Target, the HTH-type transcriptional regulator YdeO from Escherichia coli O6:H1: MSLVCSVIFIHHAFNANILYKDYAFSDGEILMVDNAVRTHFEPYERHFKEIGFNENTIKKYLQCTNIQTVTVPVPAKFLRASNVPTGLLNEMIAYLNSEERNHHNFSELLLFSCLSIFAACKGFITLLTNGVLSVSGKVRNIVNMKLAHPWKLKDICDCLYISESLLKKKLKQEQTTFSQILLDARMQHAKNLIRVEGSVNKIAEQCGYASTSYFIYAFRKHFGNSPKRVSKEYRCQRRTGMNTDNTMNALAI

Starting design, a 67-residue minibinder: MLREEIRRIAFRFLAETFEELIEFYREEGDERLRRLAKKLFSYLRRRFGRIFRDSELVRLYEELLRR

Predicted starting complex, target first:
């Protein structure tokens, strides 16, 4: 069962370098940690207690709460909790770690209550929703932050804190590549821009293409038609739909 | 975002946890459940204001204390 994130309760202070930054953690602090960076905390296991949350638990929680999908750029990989009931959380951890009288449905409800304590913390919901994304979904979220940026595989690896070989392996398991994800995102953005932007040059630039000619080639290869033809077809479909909806015999053609 | 809706969702799960703790304590007599229920009640009272006051949780807590 794979973990998505953890709540860490610190009971002995320590200093650590995490994600190339120095942090001092005090006794009594509570952190919420994305599993991608959990290994940075492993040297300090004796300094904290942990409640781990697997993918199934978080997906059920999000479904039960009917929280809408939240697209986020690059979420924080760990968060410091504030205004949380430390005494209550300690009793919850103690019960969840107990082997005595373990009721499966109640343990899940107790995990949901733990998550609910953090729900008002800034960034927590986005940490949860991002944590259950597929690797290709995470890559897509990153490139969508700035589609015109000249993204390289290394940039994605730096955002996700994984090696290039592991990222390629995971994307291959999902039957895609970084280049394909970036291409798809840029082409879909171009298709949306065609509806509102008349300049193919501007569309190419906004999608990260230095050459308008290459952009037109890539767009045609991806969609089967040039940007101008797709724009014409969109305008024709709008006029036809207007004529077939509730318009009198006002023919706009 | 939906701060008030998130707050109501949080209350729902925490209140349901409190109710289940009371039920399990009645069945098993495990003092760990009673301690957890007391701390959860204190948190609910402090954090949720009117949502808490409009609930039946006080009555349930008073029944817990009588045992």
């Amino acid at each position: 069962m794979s973990l998505v994130c953890s709540v860490i309760f610190i009971h002995h202070a320590f200093n650590a370098n995490i994600l190339y930054k120095d942090y001092a953690f005090s006794d009594g602090e509570i952190l919420m940690v994305d599993n991608a960076v959990r290994t940075h905390f492993e040297p300090y296991e004796r300094h904290f207690k942990e409640i781990g949350f697997n993918e199934n638990t978080i997906k059920k929680y999000l479904q039960c709460t009917n929280i809408q999908t939240v697209t986020v750029p690059v979420p924080a990989k760990f968060l410091r909790a504030s205004n949380v009931p430390t005494g209550l959380l300690n009793e919850m951890i103690a019960y969840l770690n107990s082997e005595e009288r373990n009721h499966h449905n109640f343990s899940e409800l107790l995990l949901f209550s733990c998550l609910s304590i953090f729900a008002a913390c800034k960034g927590f919901i986005t940490l949860l929703t991002n944590g259950v994304l597929s690797v290709s979904g995470k890559v897509r979220n990153i490139v969508n932050m700035k589609l015109a940026h000249p993204w390289k595989l290394k940039d994605i690896c730096d955002c996700l804190y994984i090696s290039e070989s592991l990222l390629k392996k995971k994307l291959k398991q999902e039957q895609t590549t970084f280049s394909q994800i970036l291409l798809d995102a840029r082409m879909q953005h171009a298709k949306n821009l065609i509806r509102v932007e008349g300049s193919v040059n501007k569309i190419a630039e906004q999608c990260g293409y230095a050459s308008t000619s290459y952009f037109i080639y890539a767009f045609r290869k991806h969609f089967g038609n040039s940007p101008k033809r797709v724009s014409k077809e969109y305008r024709c479909q709008r006029r036809t739909g207007m004529n077939t909806d509730n318009t009198m015999n006002a023919l706009a053609i | 975002m939906l701060r008030e809706e998130i707050r109501r969702i949080a209350f729902r799960f925490l209140a349901e946890t409190f109710e289940e703790l009371i039920e399990f304590y009645r069945e098993e007599g495990d003092e760990r459940l009673r301690r957890l229920a007391k701390k959860l009640f204190s948190y609910l009272r402090r954090r949720f204001g009117r949502i808490f006051r409009d609930s039946e949780l006080v009555r349930l807590y008073e029944e817990l204390l009588r045992r």

The binder met a largely helical site using two helices of its own. Helix 1 ran past target Y61 and T65 and along the stretch from F106 to A119. Helix 2 lay against target P85, L88, E91 and Y95, reaching the loop residue E100. All structures and outcomes here were computed by a predictive model, with no experimental check. Each step made one swap in the working design, meaning the best binder up to that point.

The first step was L14F, and once it was made, the binder was predicted to grip the target more loosely than the starting design. The leucine, on helix 1, had rested against target S113 and I117. Phenylalanine kept both and reached S116, but binder T17 lost its packing with target F106 and L109, while gaining a hydrogen bond to the L109 backbone. The rigid ring may have been too bulky here and nudged the helix. The swap was dropped.

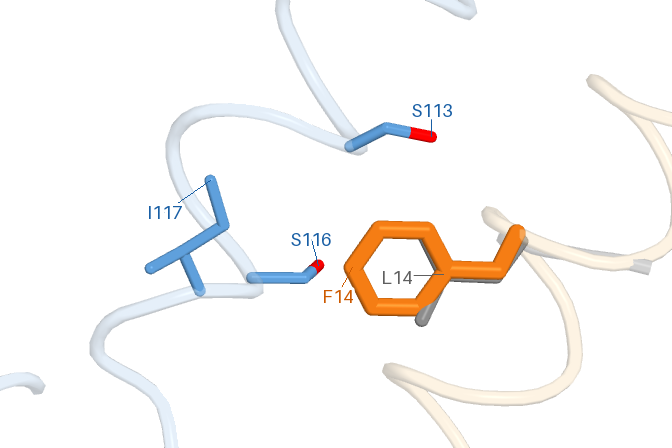
L14F beside target S113, S116 and I117, with the old side chain gray, the new one orange and target residues blue. In every panel, a dashed line is a polar contact in that particular model; the text goes by what most predictions agree on, which may be fewer bonds.

The L40I form of the binder was predicted to grip just as tightly as the working design. Leucine and isoleucine both touched target L88 from helix 2. They share size and hydrophobicity, so moving the branch point apparently mattered little, despite some rearranged contacts along helix 1. L40 stayed.

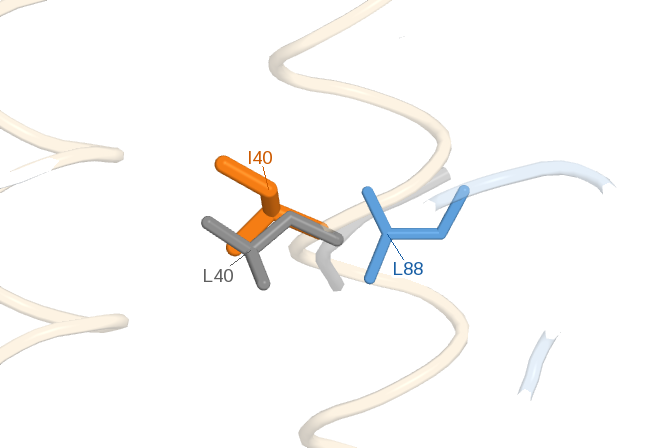
L40I beside target L88.

The R12T variant's modelled grip was no tighter or looser than before. The arginine had reached from helix 1 to hydrogen-bond with the backbone of target C64, whereas the short threonine found no lasting partner. Such a bond competes with water, which may explain why it was dispensable. The working design kept R12.

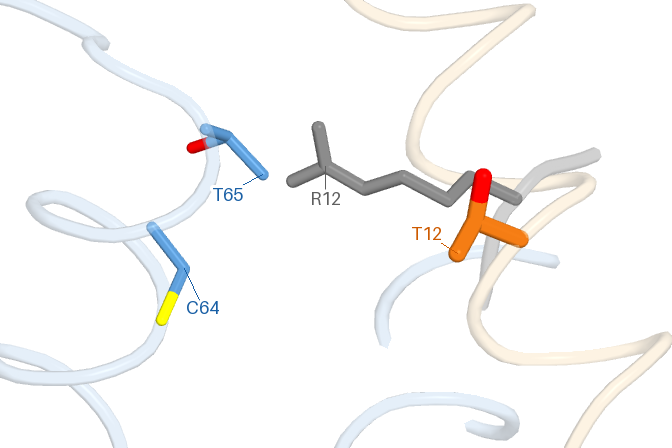
R12T with target C64 and T65.

Next came R32E, a probable wash for predicted binding. On helix 2, the arginine had formed a salt bridge with target E100 and a hydrogen bond with S98. Reversing the charge removed both and left a backbone hydrogen bond with target Y95. The salt bridge seemed to be worth little, though new contacts along helix 1 could have offset its loss. The swap was not kept.

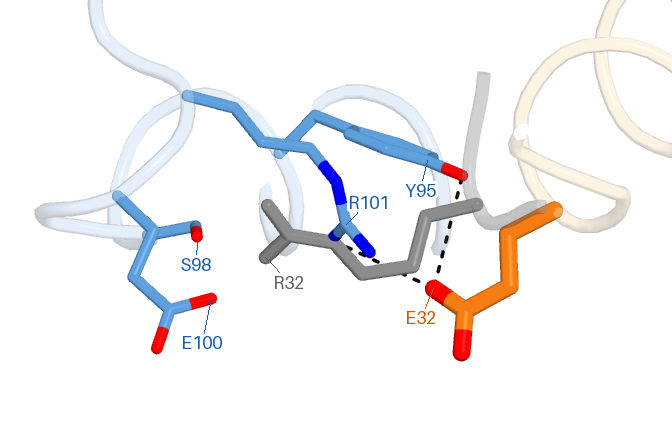
R32E with target Y95, S98, E100 and R101.

With R46L, the binder was expected to hold the target about as tightly as the working design did. This helix 2 arginine had only grazed target P85, and leucine made no persistent contact, so there was apparently little to lose or gain. R46 remained.

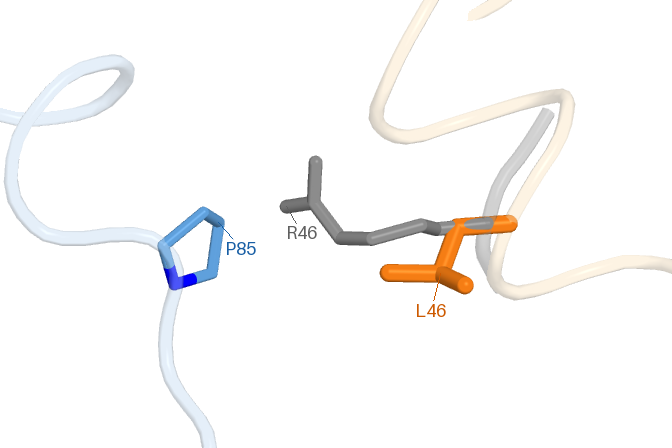
R46L near target P85.

The L33F form gripped the target more tightly in the predictions. Both side chains lay against target Y95 from helix 2, but phenylalanine offered a broad aromatic face, which plausibly suited the tyrosine ring better. Nearby, binder R35 added packing with target E91, while binder R32 lost its hydrogen bond to target S98. L33F entered the working design.

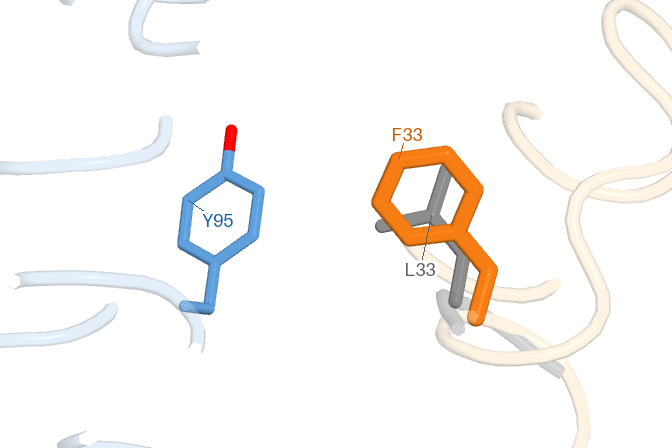
L33F beside target Y95.

The A10T variant's computed grip was looser than that of the new working design. Alanine and threonine both sat against target S116, so the larger residue gained no new partner, and binder I6 lost contact with target I67. A branched side chain may have crowded a close approach between the helices, and threonine also favors helix formation less than alanine does. A10 was retained.

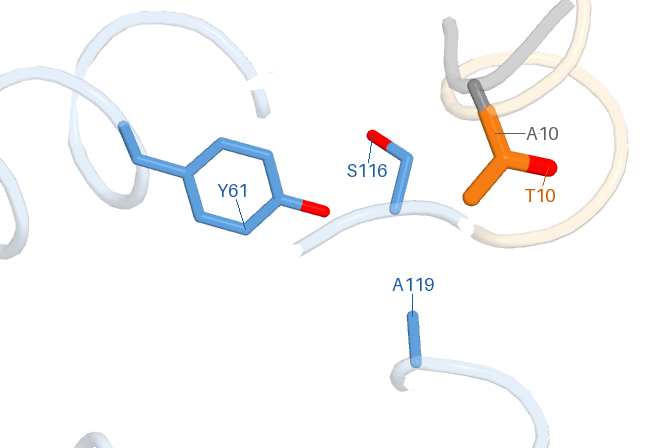
A10T with target Y61, S116 and A119.

For F24M, the prediction was a probable draw. Methionine kept the contacts that phenylalanine had made from helix 1 with target H103 and F106. A flexible hydrophobic chain could apparently cover this patch as well as a ring could. The working design kept F24.

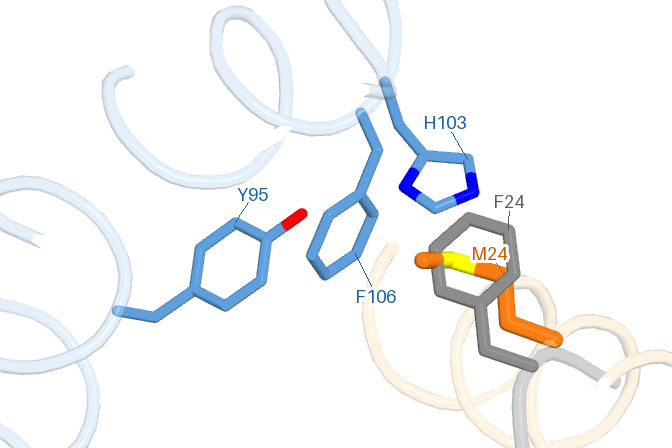
F24M with target Y95, H103 and F106.

Once R46H was made, the binder was predicted to grip about as tightly as the working design. Histidine gave up the arginine's glancing touch on target P85, and nothing else changed. As with leucine earlier, the position seemed too peripheral to matter, and the swap was set aside.

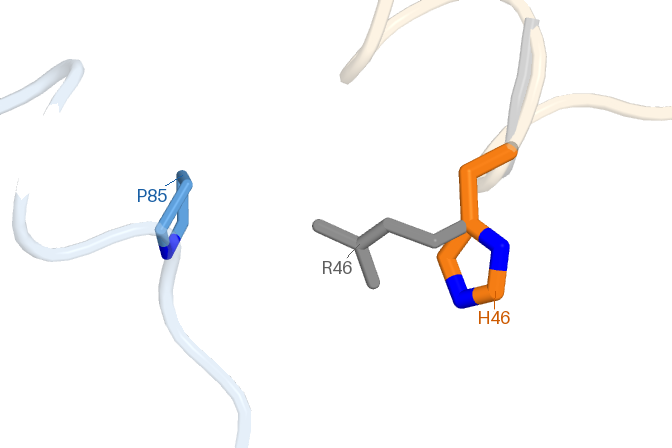
R46H near target P85.

The L14N form was modelled as gripping just as tightly as the working design. Asparagine stayed against target S113 but lost the leucine's contact with I117. That a smaller, polar residue was tolerated suggested that the earlier trouble with phenylalanine came from its bulk, and that hydrophobic contact with I117 was optional here. L14 stayed.

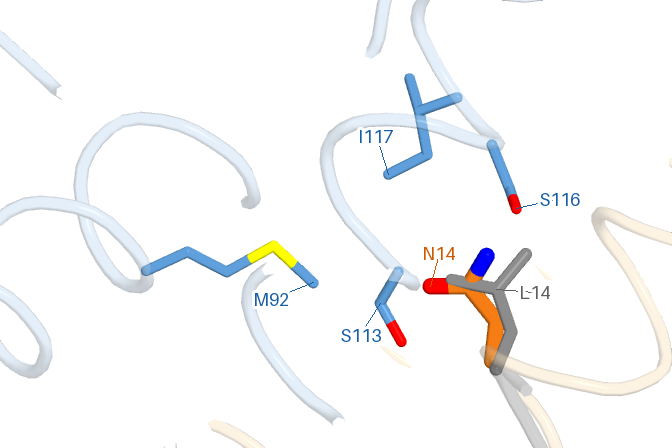
L14N with target M92, S113, S116 and I117.

The F13Y variant's expected grip was neither tighter nor looser. From the middle of helix 1, tyrosine kept the phenylalanine's contacts with target Y61, L109 and F112, along with the backbone hydrogen bond to S113. The added hydroxyl made no hydrogen bond of its own to the target, so it seemingly fitted without contributing. It was not adopted.

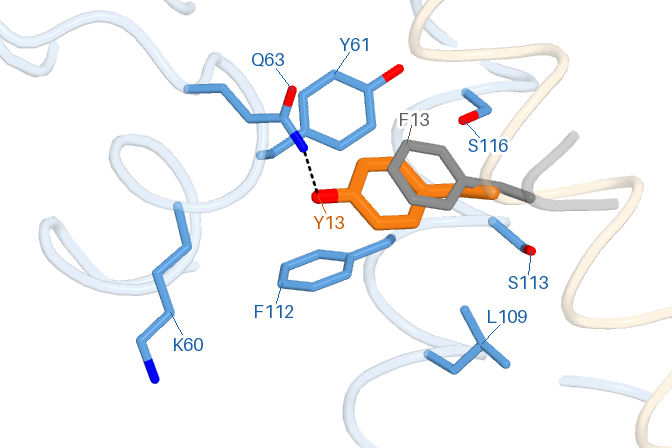
F13Y among target Y61, L109, F112 and S113.

F13I followed, another probable wash in predicted affinity. Isoleucine still touched target Y61 and F112, but lost L109 and the backbone hydrogen bond to S113. The contacts did not explain why those losses cost nothing, though the result suggested that a ring was not essential here. F13 remained.

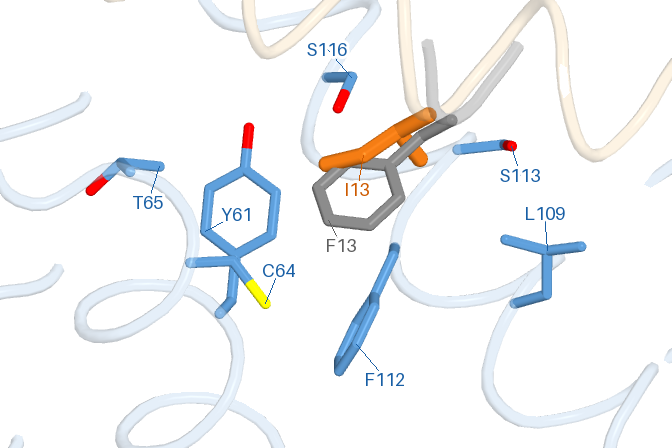
F13I among target Y61, L109, F112 and S113.

With L14I in place, the binder was predicted to hold on about as firmly as the working design. Isoleucine kept target S113 and traded I117 for S116. Phenylalanine had also reached S116, so that contact was unlikely to have caused its weaker prediction, and size remained the simpler explanation. The leucine was kept.

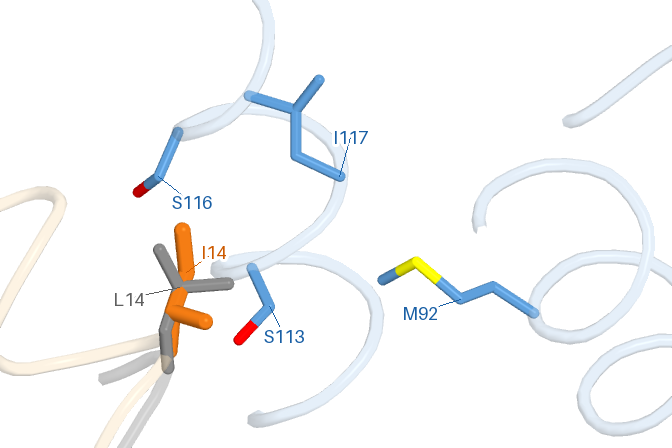
L14I with target M92, S113, S116 and I117.

The Y43L form was predicted to grip the target more tightly. The tyrosine, on helix 2, had touched target P85, L88 and I117, and leucine kept the first two. Binder S42 and R46 now settled against target P85, and binder I6 reached target F124, although binder L36 lost target E91. The smaller, purely hydrophobic side chain may have let helix 2 sit closer to the proline-bearing loop. Y43L joined L33F in the working design.

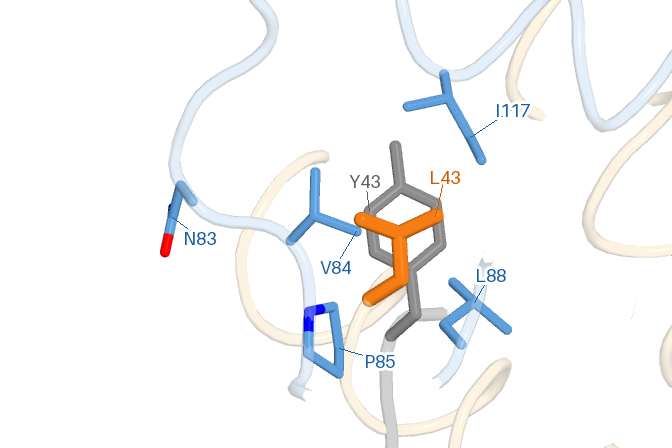
Y43L with target N83, V84, P85, L88 and I117.

The F24I variant's computed grip was much the same as that of the updated working design. Isoleucine kept target F106 but touched H104 in place of H103, and the hydrogen bond from binder E28 switched histidines in the same way. This end of the site seemed able to adapt to different hydrophobic shapes. F24 stayed.

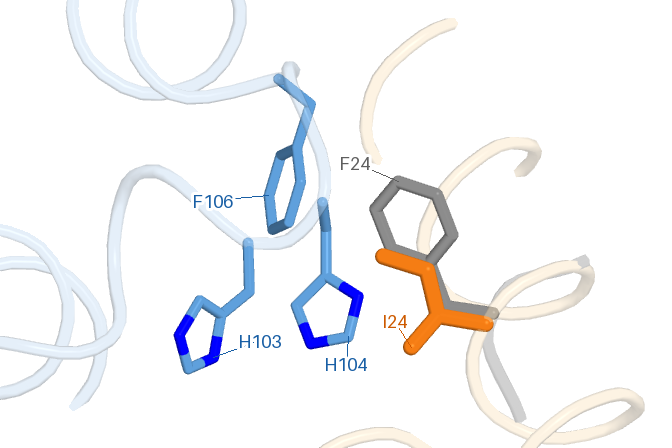
F24I with target H103, H104 and F106.

Then came L21Y, a probable large impairment in predicted binding. Tyrosine touched target F106 from helix 1, as leucine had. However, binder F24 and E28 both lost target H103, and binder I6, far along the same helix, lost target F124. The longer ring and its polar hydroxyl probably fitted poorly in this hydrophobic spot and shifted the helix. The swap was dropped.

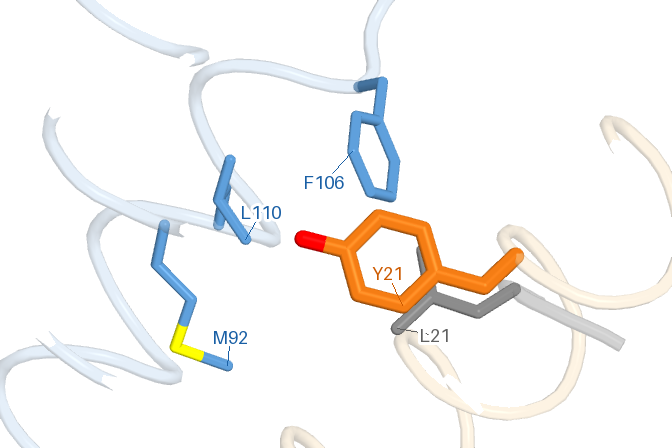
L21Y with target M92, F106 and L110.

The best design overall was L33F/Y43L, which had a confidently modelled interface and was predicted to bind more tightly than the start: MLREEIRRIAFRFLAETFEELIEFYREEGDERFRRLAKKLFSLLRRRFGRIFRDSELVRLYEELLRR

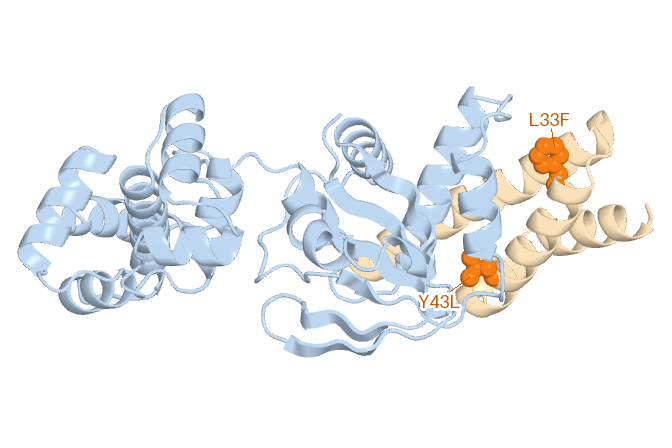
The final complex, with the target pale blue, the binder pale orange and the side chains at L33F and Y43L as orange spheres.

For this target, the predictions favored a mostly hydrophobic binding face with closely matched side-chain sizes. On binder helix 2, they favored an aromatic ring at 33 against target Y95, leucine over tyrosine at 43 against target P85 and L88, and either leucine or isoleucine at 40. On helix 1, they favored a small residue at 10 against target S116, a medium-sized one at 14 by target S113, and leucine at 21 against target F106. Binder positions 13, facing target Y61 and F112, and 24, facing target F106, accepted both aromatic and nonaromatic hydrophobic residues.

Binder I6 against target F124 and I125, T17 hydrogen-bonded to target S113, and the salt bridges from R35 and K39 to target E91 also formed part of the interface, but were never varied. The arginines at binder positions 12, 32 and 46 were replaceable when tested. What the predictions disfavored was extra bulk at particular spots on helix 1: threonine at 10, phenylalanine at 14 and, most of all, tyrosine at 21.